Interviewer: The starting design is an antibody Fv against an RHS repeat domain-containing protein from Bacillaceae, with each chain numbered sequentially.

The target sequence is MNNNTSGKISSITDTNGNTITFVYDASGKLTKIQDASGRATSISFGTNGYVSSVTDPAGRITSYSYDASGNMTNVTNPEGKV

The starting design is VH: QVQLVQSGAEVKKPGSSVKVSCKASGGTLIIDIISWVRQAPGQGLEWMGWILPIYGMINYAQKFQGRVIITADESSNTAYMELNSLKSEDTAVYYCAKDKQHDDGEPPKTLHLILDIWGQGTMVTVSS VL: DIVLTQTPLSLPVSLGDQASISCRSSQSLVDSDGNTVLHWYLQKPGQSPKLLIYKVSNRASGVPDRFSGSGSGTDFTLKISRVEAEDLGVYFCSQSLSFSQVTFGAGTKLELK

Folding the sequences together gives this model.
Amino acid sequence: MNNNTSGKISSITDTNGNTITFVYDASGKLTKIQDASGRATSISFGTNGYVSSVTDPAGRITSYSYDASGNMTNVTNPEGKV
Amino acid sequence: QVQLVQSGAEVKKPGSSVKVSCKASGGTLIIDIISWVRQAPGQGLEWMGWILPIYGMINYAQKFQGRVIITADESSNTAYMELNSLKSEDTAVYYCAKDKQHDDGEPPKTLHLILDIWGQGTMVTVSS
Amino acid sequence: DIVLTQTPLSLPVSLGDQASISCRSSQSLVDSDGNTVLHWYLQKPGQSPKLLIYKVSNRASGVPDRFSGSGSGTDFTLKISRVEAEDLGVYFCSQSLSFSQVTFGAGTKLELK
Repeated sequence: MNNNTSGKISSITDTNGNTITFVYDASGKLTKIQDASGRATSISFGTNGYVSSVTDPAGRITSYSYDASGNMTNVTNPEGKV
Repeated sequence: QVQLVQSGAEVKKPGSSVKVSCKASGGTLIIDIISWVRQAPGQGLEWMGWILPIYGMINYAQKFQGRVIITADESSNTAYMELNSLKSEDTAVYYCAKDKQHDDGEPPKTLHLILDIWGQGTMVTVSS
Repeated sequence: DIVLTQTPLSLPVSLGDQASISCRSSQSLVDSDGNTVLHWYLQKPGQSPKLLIYKVSNRASGVPDRFSGSGSGTDFTLKISRVEAEDLGVYFCSQSLSFSQVTFGAGTKLELK
């Protein structure tokens, strides 16, 4: 599947030849990263402009919270571990 | 704005290893490309490698392949560089640096490392 | 490996002088998208390097317009129209044509006469 409906695409290739594709929205925020097999990790941003969550290809969500200075205060993985 | 704060200076004996930390603030480093660069006293800059933590994707500079291990820990928001089998020639300041974010226009089709935010550096001295 | 050769290695100046620093690449720094991936960093005494100019001519945030970059292909120049005291330090050019190899020039030390 190659439908990047809103996205601009950039890529990198590691030393083993594996390519990662970065998909950005119209405002320039990174919204998705895809591996060479097409598995996608989605990124959401909070109103503070920082990453609020990451959703892996299996749909598991890791959430991030921040203090007023933007320092990360919690990471909650898909199993609720901080 | 993201800040990178590195661990303190270290004195090591030849043959040992060092592990330098690089803690991010002002966001999470999970989607950032973090590079490590060193500078021997009075010398220029030498790129060592990078990590993209979200996938654990890593590239090492050829010179350091087999001696350097770059990792990241999501829960502590910290990247690490470990250099093994230390020699006196490894005496240097070690920096972490974050790739520049796109904040205008179209991102390039192929991303290129532009080291925007640098840690304060960690002096590692290798002496007998 | 792509080699970057900076000249001069030391550039003595008086405050208010114009300064010009050259960086020559052993091969073209133009990628398949037409981007030229040559950057400039300033390292002031006792400090970390700081991004000054990226992709030949784009000033990083907060960099005064007295700094300008130019060049193409293999030959690049950083110019300072009027040197101020805070401009003193070592200037490095860098290329990042490939994520598997980032290299730096040896540096040009801008110092008072």

How does it sit?

Designer: Mostly through its heavy chain. CDR-H1 and CDR-H2 cover a hydrophobic strand surface that includes target I12, I20, F22, I33 and I43, while CDR-H3 runs alongside target K8 to S11. Every structure and binding outcome here is computed, not measured.

Interviewer: Would a mutant with heavy-chain N to T at position 59 and light-chain S to T at position 100 bind less well than the start?

Designer: No, about as well, by prediction. Heavy-chain N59 in CDR-H2 rests against target T15, and light-chain S100 in CDR-L3 grazes it. Neither threonine keeps a steady contact, suggesting those touches contribute little.

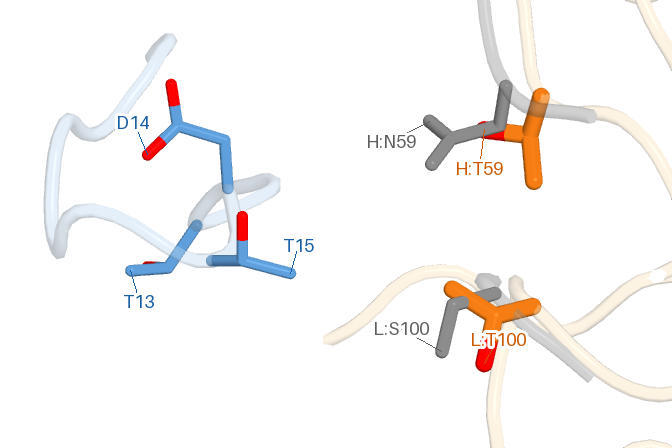
Heavy-chain N59T and light-chain S100T near target T13 to T15, with old side chains gray, new ones orange and target residues blue. Dashes in these pictures mark polar contacts in a single prediction; the text goes by what most predictions agree on, which may be fewer bonds.

Interviewer: What's the binding outcome of heavy-chain G to E at position 27 with G to Q at position 105?

Designer: A predicted reduction. In CDR-H1, the glutamate meets target Y50, but heavy-chain positions 26 and 27 lose their backbone hydrogen bonds to target G70. Glycine's flexibility may suit that close approach. CDR-H3 position 105 merely trades one glancing contact for another.

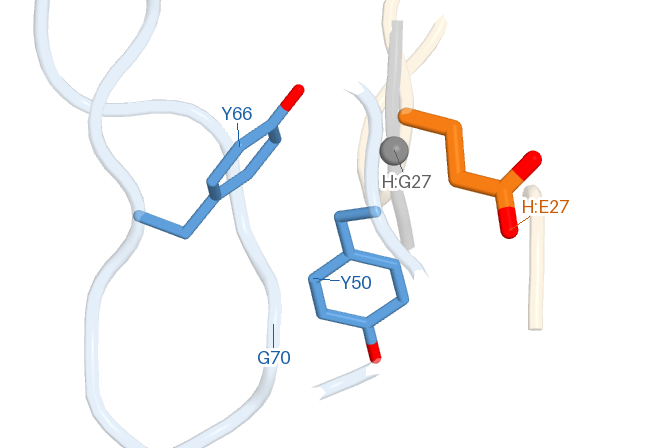
Heavy-chain G27E with target Y50, Y66 and G70.

Interviewer: What's the verdict on heavy-chain M to R at position 57 with light-chain S to N at position 100?

Designer: Favourable: predicted binding improves, and this becomes the running best. In CDR-H2, methionine lies across target I12, T13, D14 and I20. Arginine keeps I20 and forms a salt bridge with D14, plausibly a better match for that acid. The light-chain asparagine also settles against target T15, so either could help.

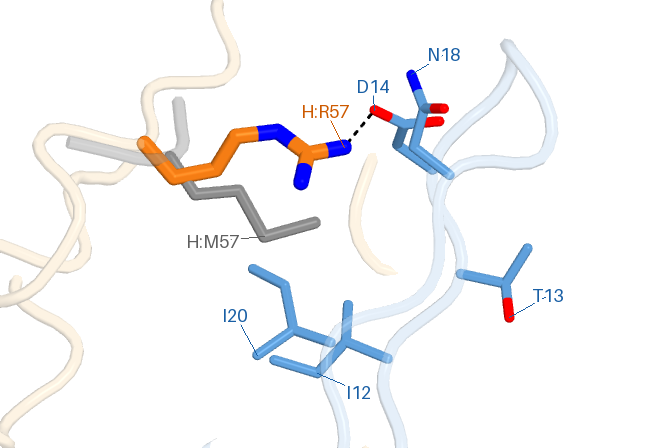
Heavy-chain M57R with target I12, D14 and I20.

Interviewer: Does heavy-chain H to P at position 102 with D to A at position 104 hurt binding?

Designer: No, predicted binding is essentially unchanged, so the running best stays. Proline keeps the contact with target Y24 but loses histidine's hydrogen bond to target G28, while alanine just brushes target S27. New hydrogen bonds elsewhere in CDR-H3 may compensate.

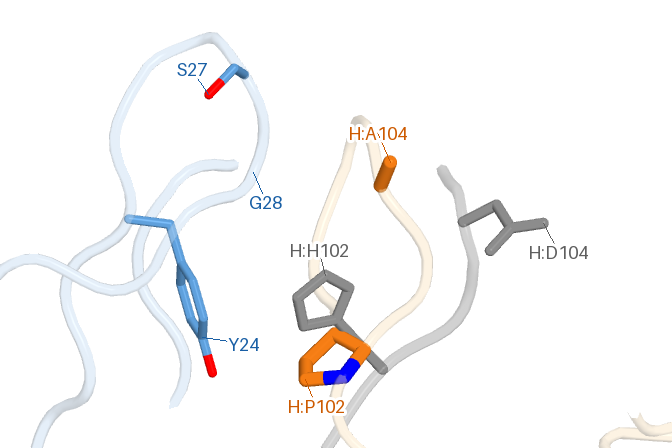
Heavy-chain H102P and D104A with target Y24, S27 and G28.

Interviewer: Take three heavy-chain replacements: R to H at position 57, P to S at position 108 and L to Q at position 111. Would that bind less well than the running best?

Designer: No, it is predicted to bind better, and all three carry forward. The pose shifts, with histidine hydrogen-bonding to target D14 in place of the salt bridge. In CDR-H3, S108 pairs its backbone with target K8 and S10, helped perhaps by the backbone NH that proline lacks. Leucine at 111 touches target S10 to I12 and F22, whereas glutamine lies along the more polar G7 to I9. No replacement can be credited alone.

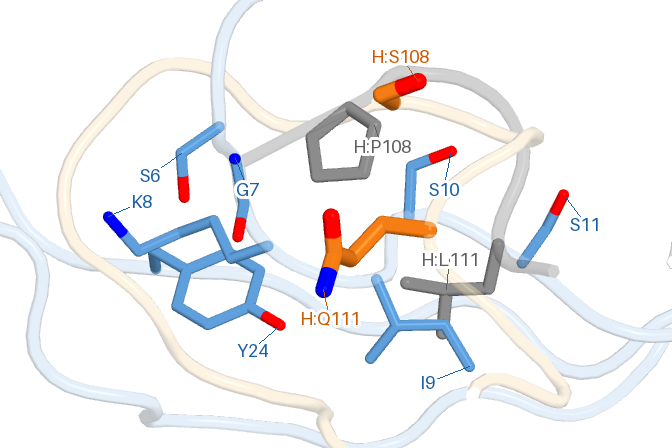
Heavy-chain L111Q and P108S with target S6 to S11 and Y24.

Interviewer: What's the binding outcome of heavy-chain S to N at position 108 with light-chain V to S at position 56?

Designer: A reduction, in the model. Asparagine bonds to the backbone of target I9 instead of K8 and S10, and CDR-L2 loses valine's contact with target N4. The pose moves and neighbouring CDR-H3 residues release target K8, which may explain the drop.

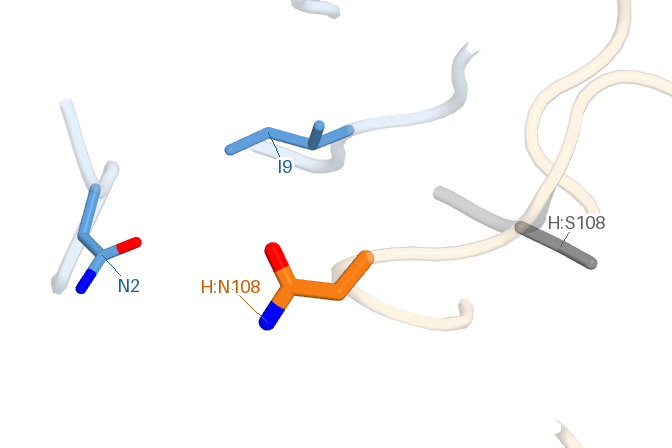
Heavy-chain S108N with target N2 and I9, the old binder laid onto the new pose.

Interviewer: What's the verdict on heavy-chain H to R at position 57 with E to R at position 106?

Designer: Unfavourable, with far weaker predicted binding. Arginine 57 regains its salt bridge to target D14, but position 106 loses its backbone bond to target K8 as the pose shifts. Since R57 features in an earlier improvement, I suspect R106, whose positive charge may sit badly near that lysine.

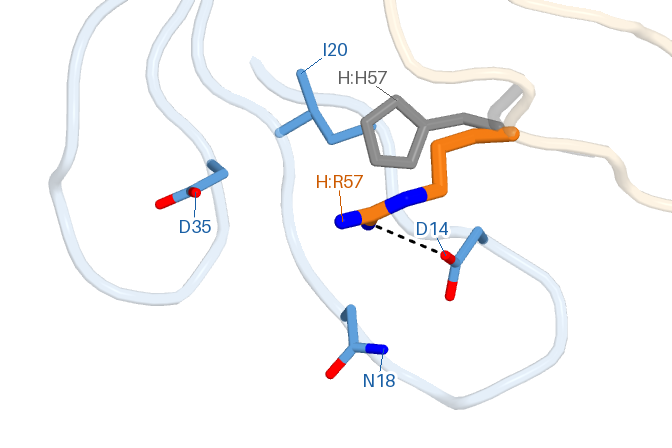
Heavy-chain H57R with target D14, N18, I20 and D35.

Interviewer: Does heavy-chain I to F at position 33 with S to N at position 108 hurt binding?

Designer: Yes, severely, according to the prediction. The larger CDR-H1 side chain keeps target I12 and reaches F22, but the binder shifts and N108 holds no steady contact. Both N108 mutants lose serine's bonds to target K8 and S10, hinting that a smaller residue fits better, though neither isolates it.

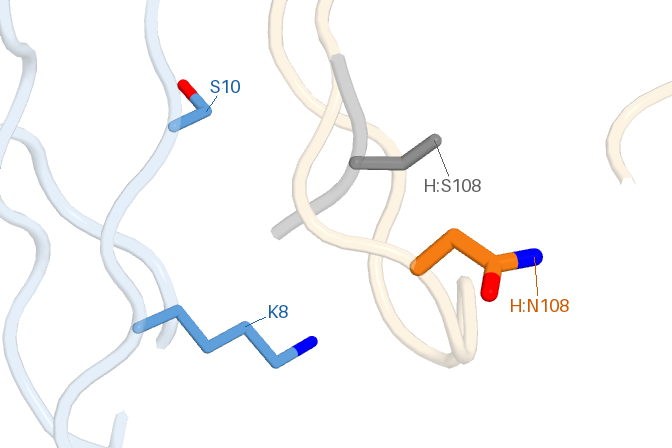
Heavy-chain S108N with target K8 and S10.

Interviewer: Would heavy-chain I to T at position 58 with light-chain N to D at position 35 bind less well than the running best?

Designer: Yes, less well, by prediction. In CDR-H2, threonine keeps the backbone bond to target T15 but swaps isoleucine's packing for another hydrogen bond. In CDR-L1, aspartate loses asparagine's faint contact with target N3 to T5. These small changes don't clearly explain the result.

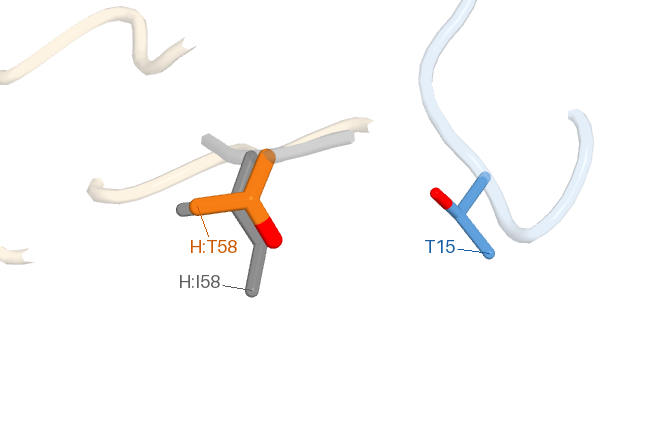
Heavy-chain I58T with target T15.

Interviewer: What's the binding outcome of heavy-chain G to S at position 27 with D to P at position 104?

Designer: A large predicted reduction. Serine, like glutamate before it, loses the backbone bond to target G70. Position 104 goes from skimming target S6 to K8 to resting on S27 and G28, and the pose shifts. Proline's rigidity may redirect CDR-H3.

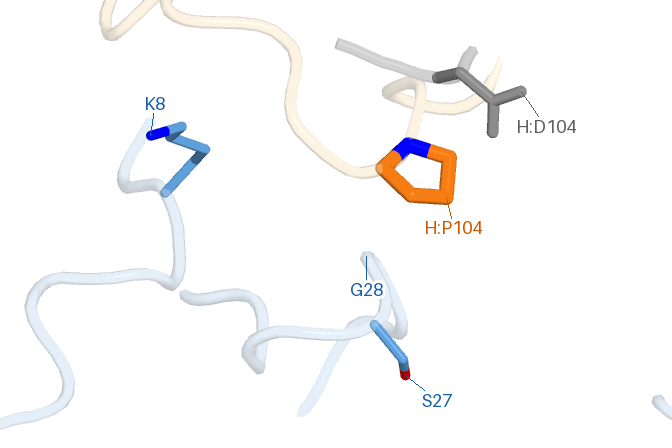
Heavy-chain D104P with target K8, S27 and G28.

Interviewer: What's the verdict on heavy-chain D to N at position 103 with P to S at position 107?

Designer: Unfavourable, with weaker computed binding. Aspartate hydrogen-bonds to target S6, G7 and K8, and proline nestles against target K8, S10 and Y24. In the shifted pose, neither replacement makes steady contact. The charge and the ring may both help hold CDR-H3 in place.

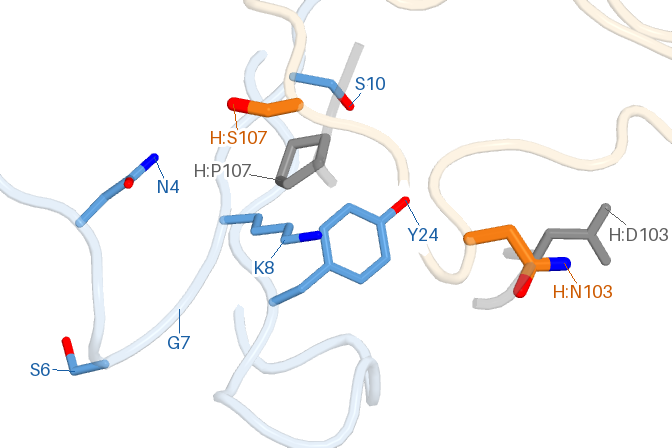
Heavy-chain D103N and P107S with target S6 to K8, S10 and Y24.

Interviewer: Does heavy-chain D to R at position 104 with light-chain N to M at position 58 hurt binding?

Designer: Yes, it is predicted to. Arginine only grazes target G28. In CDR-L2, methionine cannot reproduce asparagine's hydrogen bond to the target N4 backbone, and light-chain T36 loses a bond to N4 too. That polar loop probably needs polar partners.

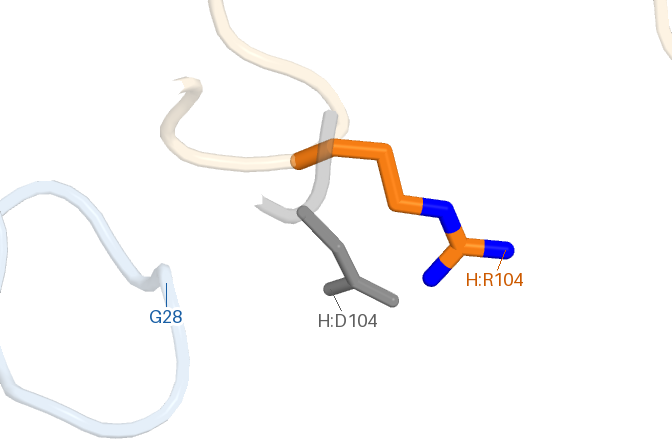
Heavy-chain D104R with target G28, the old binder laid onto the new pose.

Interviewer: Would heavy-chain W to I at position 50 with L to E at position 52 bind less well than the running best?

Designer: Yes, far less well in the prediction, which finds no reliable placement for it. In the running best's CDR-H2, tryptophan covers target I12 to D14, and leucine lies at the edge of target I20 and F22. Removing a broad ring while putting charge beside hydrophobic residues is a plausible cause.

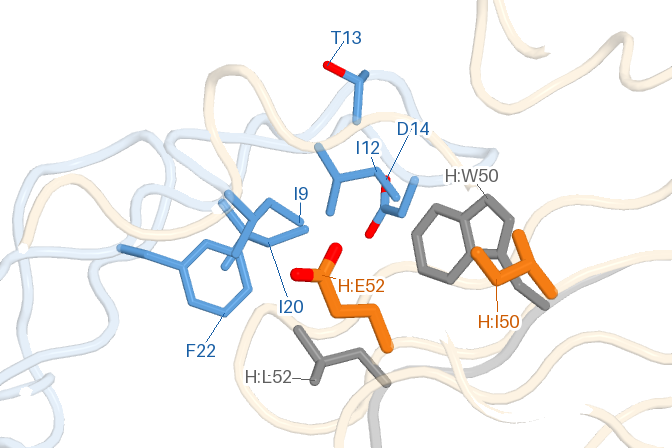
Heavy-chain W50I and L52E, laid onto the earlier pose, with target I12 to D14, I20 and F22.

Interviewer: What's the binding outcome of heavy-chain D to Y at position 103 with D to N at position 104?

Designer: A modelled reduction. Tyrosine leans against target K8 and Y24 but gives up aspartate's hydrogen bonds, N104 makes no steady contact, and the pose moves. Added bulk apparently doesn't make up for the lost polar network.

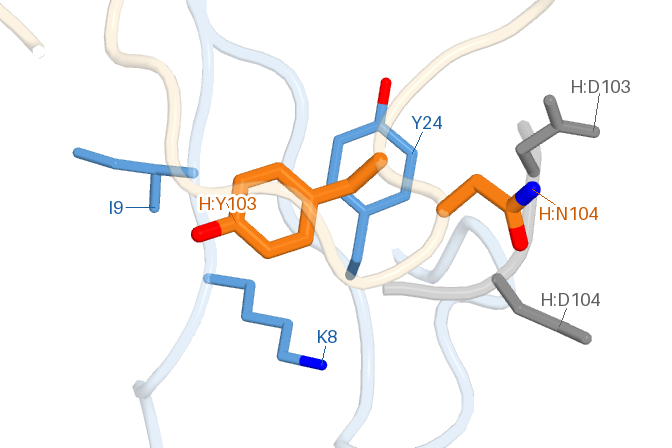
Heavy-chain D103Y and D104N with target K8, I9 and Y24.

Interviewer: What's the verdict on light-chain N to S at position 35 with V to L at position 56?

Designer: Unfavourable: expected binding weakens. Both positions lose touch with the loop around target N4, and CDR-H3 loses contacts with target K8 as the pose shifts. Neither serine nor leucine keeps valine's contact, so its particular shape may matter.

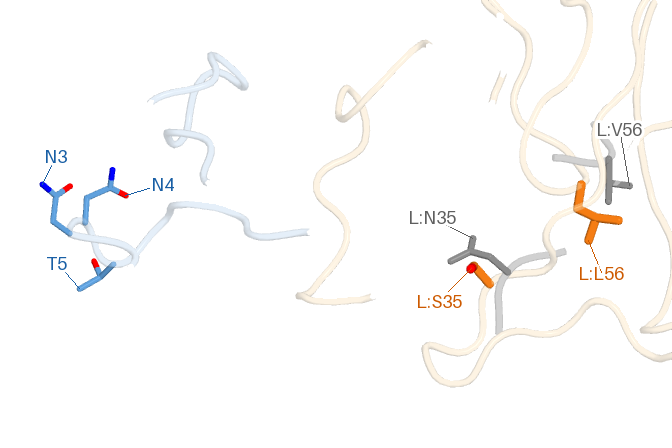
Light-chain N35S and V56L with target N3 to T5.

Interviewer: Does heavy-chain G to K at position 105 with light-chain T to I at position 36 hurt binding?

Designer: Yes, the model says it does. Lysine loses glycine's backbone hydrogen bond to target K8 and brings like charges near each other. In CDR-L1, isoleucine lacks threonine's hydroxyl, and the bonds to target N2 and N4 vanish. Either could drive the accompanying pose shift.

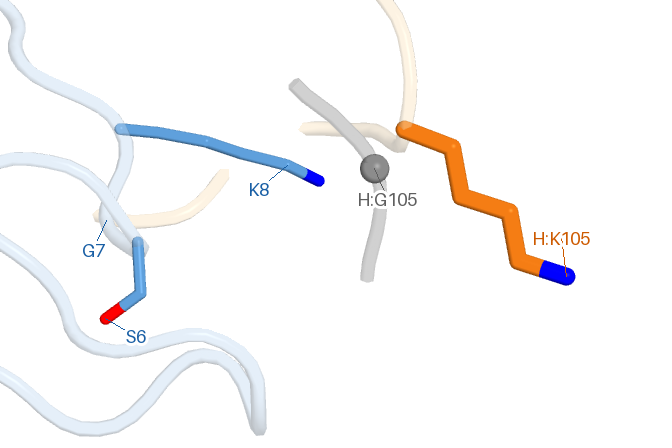
Heavy-chain G105K with target S6 to K8.

Interviewer: Would heavy-chain G to N at position 26 with light-chain G to Q at position 34 bind less well than the running best?

Designer: No, about as well, by prediction, so it isn't carried forward. Asparagine trades the backbone bond to target G70 for a hydrogen bond to Y50 and packing against both, seemingly an even exchange. Glutamine keeps CDR-L1's backbone bond to target N3.

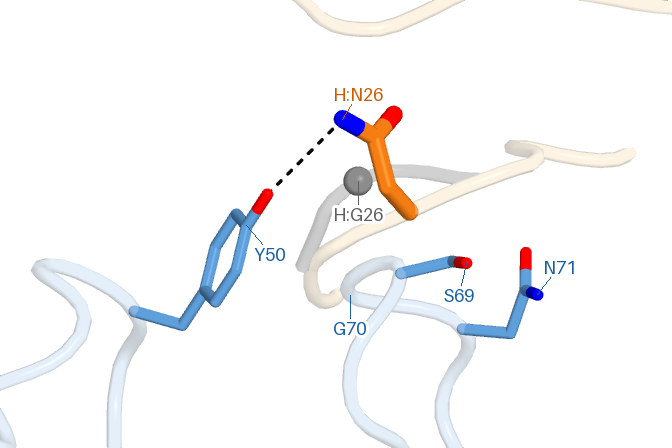
Heavy-chain G26N with target Y50 and S69 to N71.

Interviewer: Which design is best overall?

Designer: The one carrying heavy-chain M to H at position 57, P to S at position 108 and L to Q at position 111, plus light-chain S to N at position 100. It is predicted to bind far better than the start, with moderate confidence in the interface.

Its sequence is VH: QVQLVQSGAEVKKPGSSVKVSCKASGGTLIIDIISWVRQAPGQGLEWMGWILPIYGHINYAQKFQGRVIITADESSNTAYMELNSLKSEDTAVYYCAKDKQHDDGEPSKTQHLILDIWGQGTMVTVSS VL: DIVLTQTPLSLPVSLGDQASISCRSSQSLVDSDGNTVLHWYLQKPGQSPKLLIYKVSNRASGVPDRFSGSGSGTDFTLKISRVEAEDLGVYFCSQSLSFNQVTFGAGTKLELK

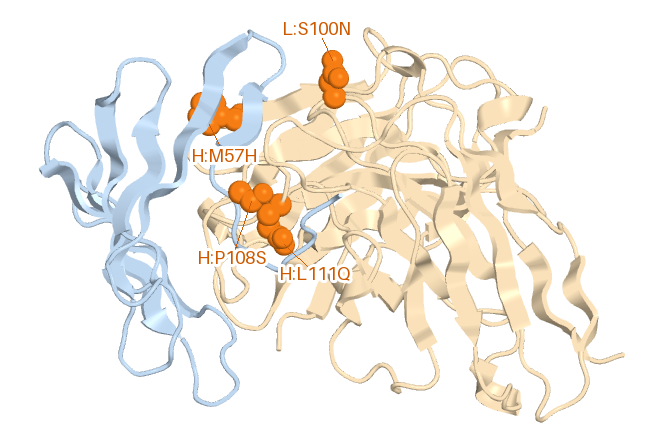
The whole final complex, with the target pale blue, the binder pale orange and side chains that differ from the start as orange spheres.

Interviewer: What does this target want from a binder?

Designer: The predictions favour hydrophobic cover for its strands, from heavy-chain I31, W50 and I54, with a polar partner for target D14 at heavy-chain 57 and glycine at heavy-chain 27 against target G70. Along target S6 to S10, they favour a CDR-H3 rich in backbone hydrogen bonds, with acidic D103 and E106, small G105 and S108, P107 for packing and polar Q111. Around target N4, they favour hydrogen-bonding light-chain T36 and N58 beside a compact V56.

Because the replacements come in groups, these preferences are inferences. They argue against positive charge near target K8, negative charge beside target I20 and F22, and trading the hydrogen bonds along the target's N-terminal loop for hydrophobic bulk.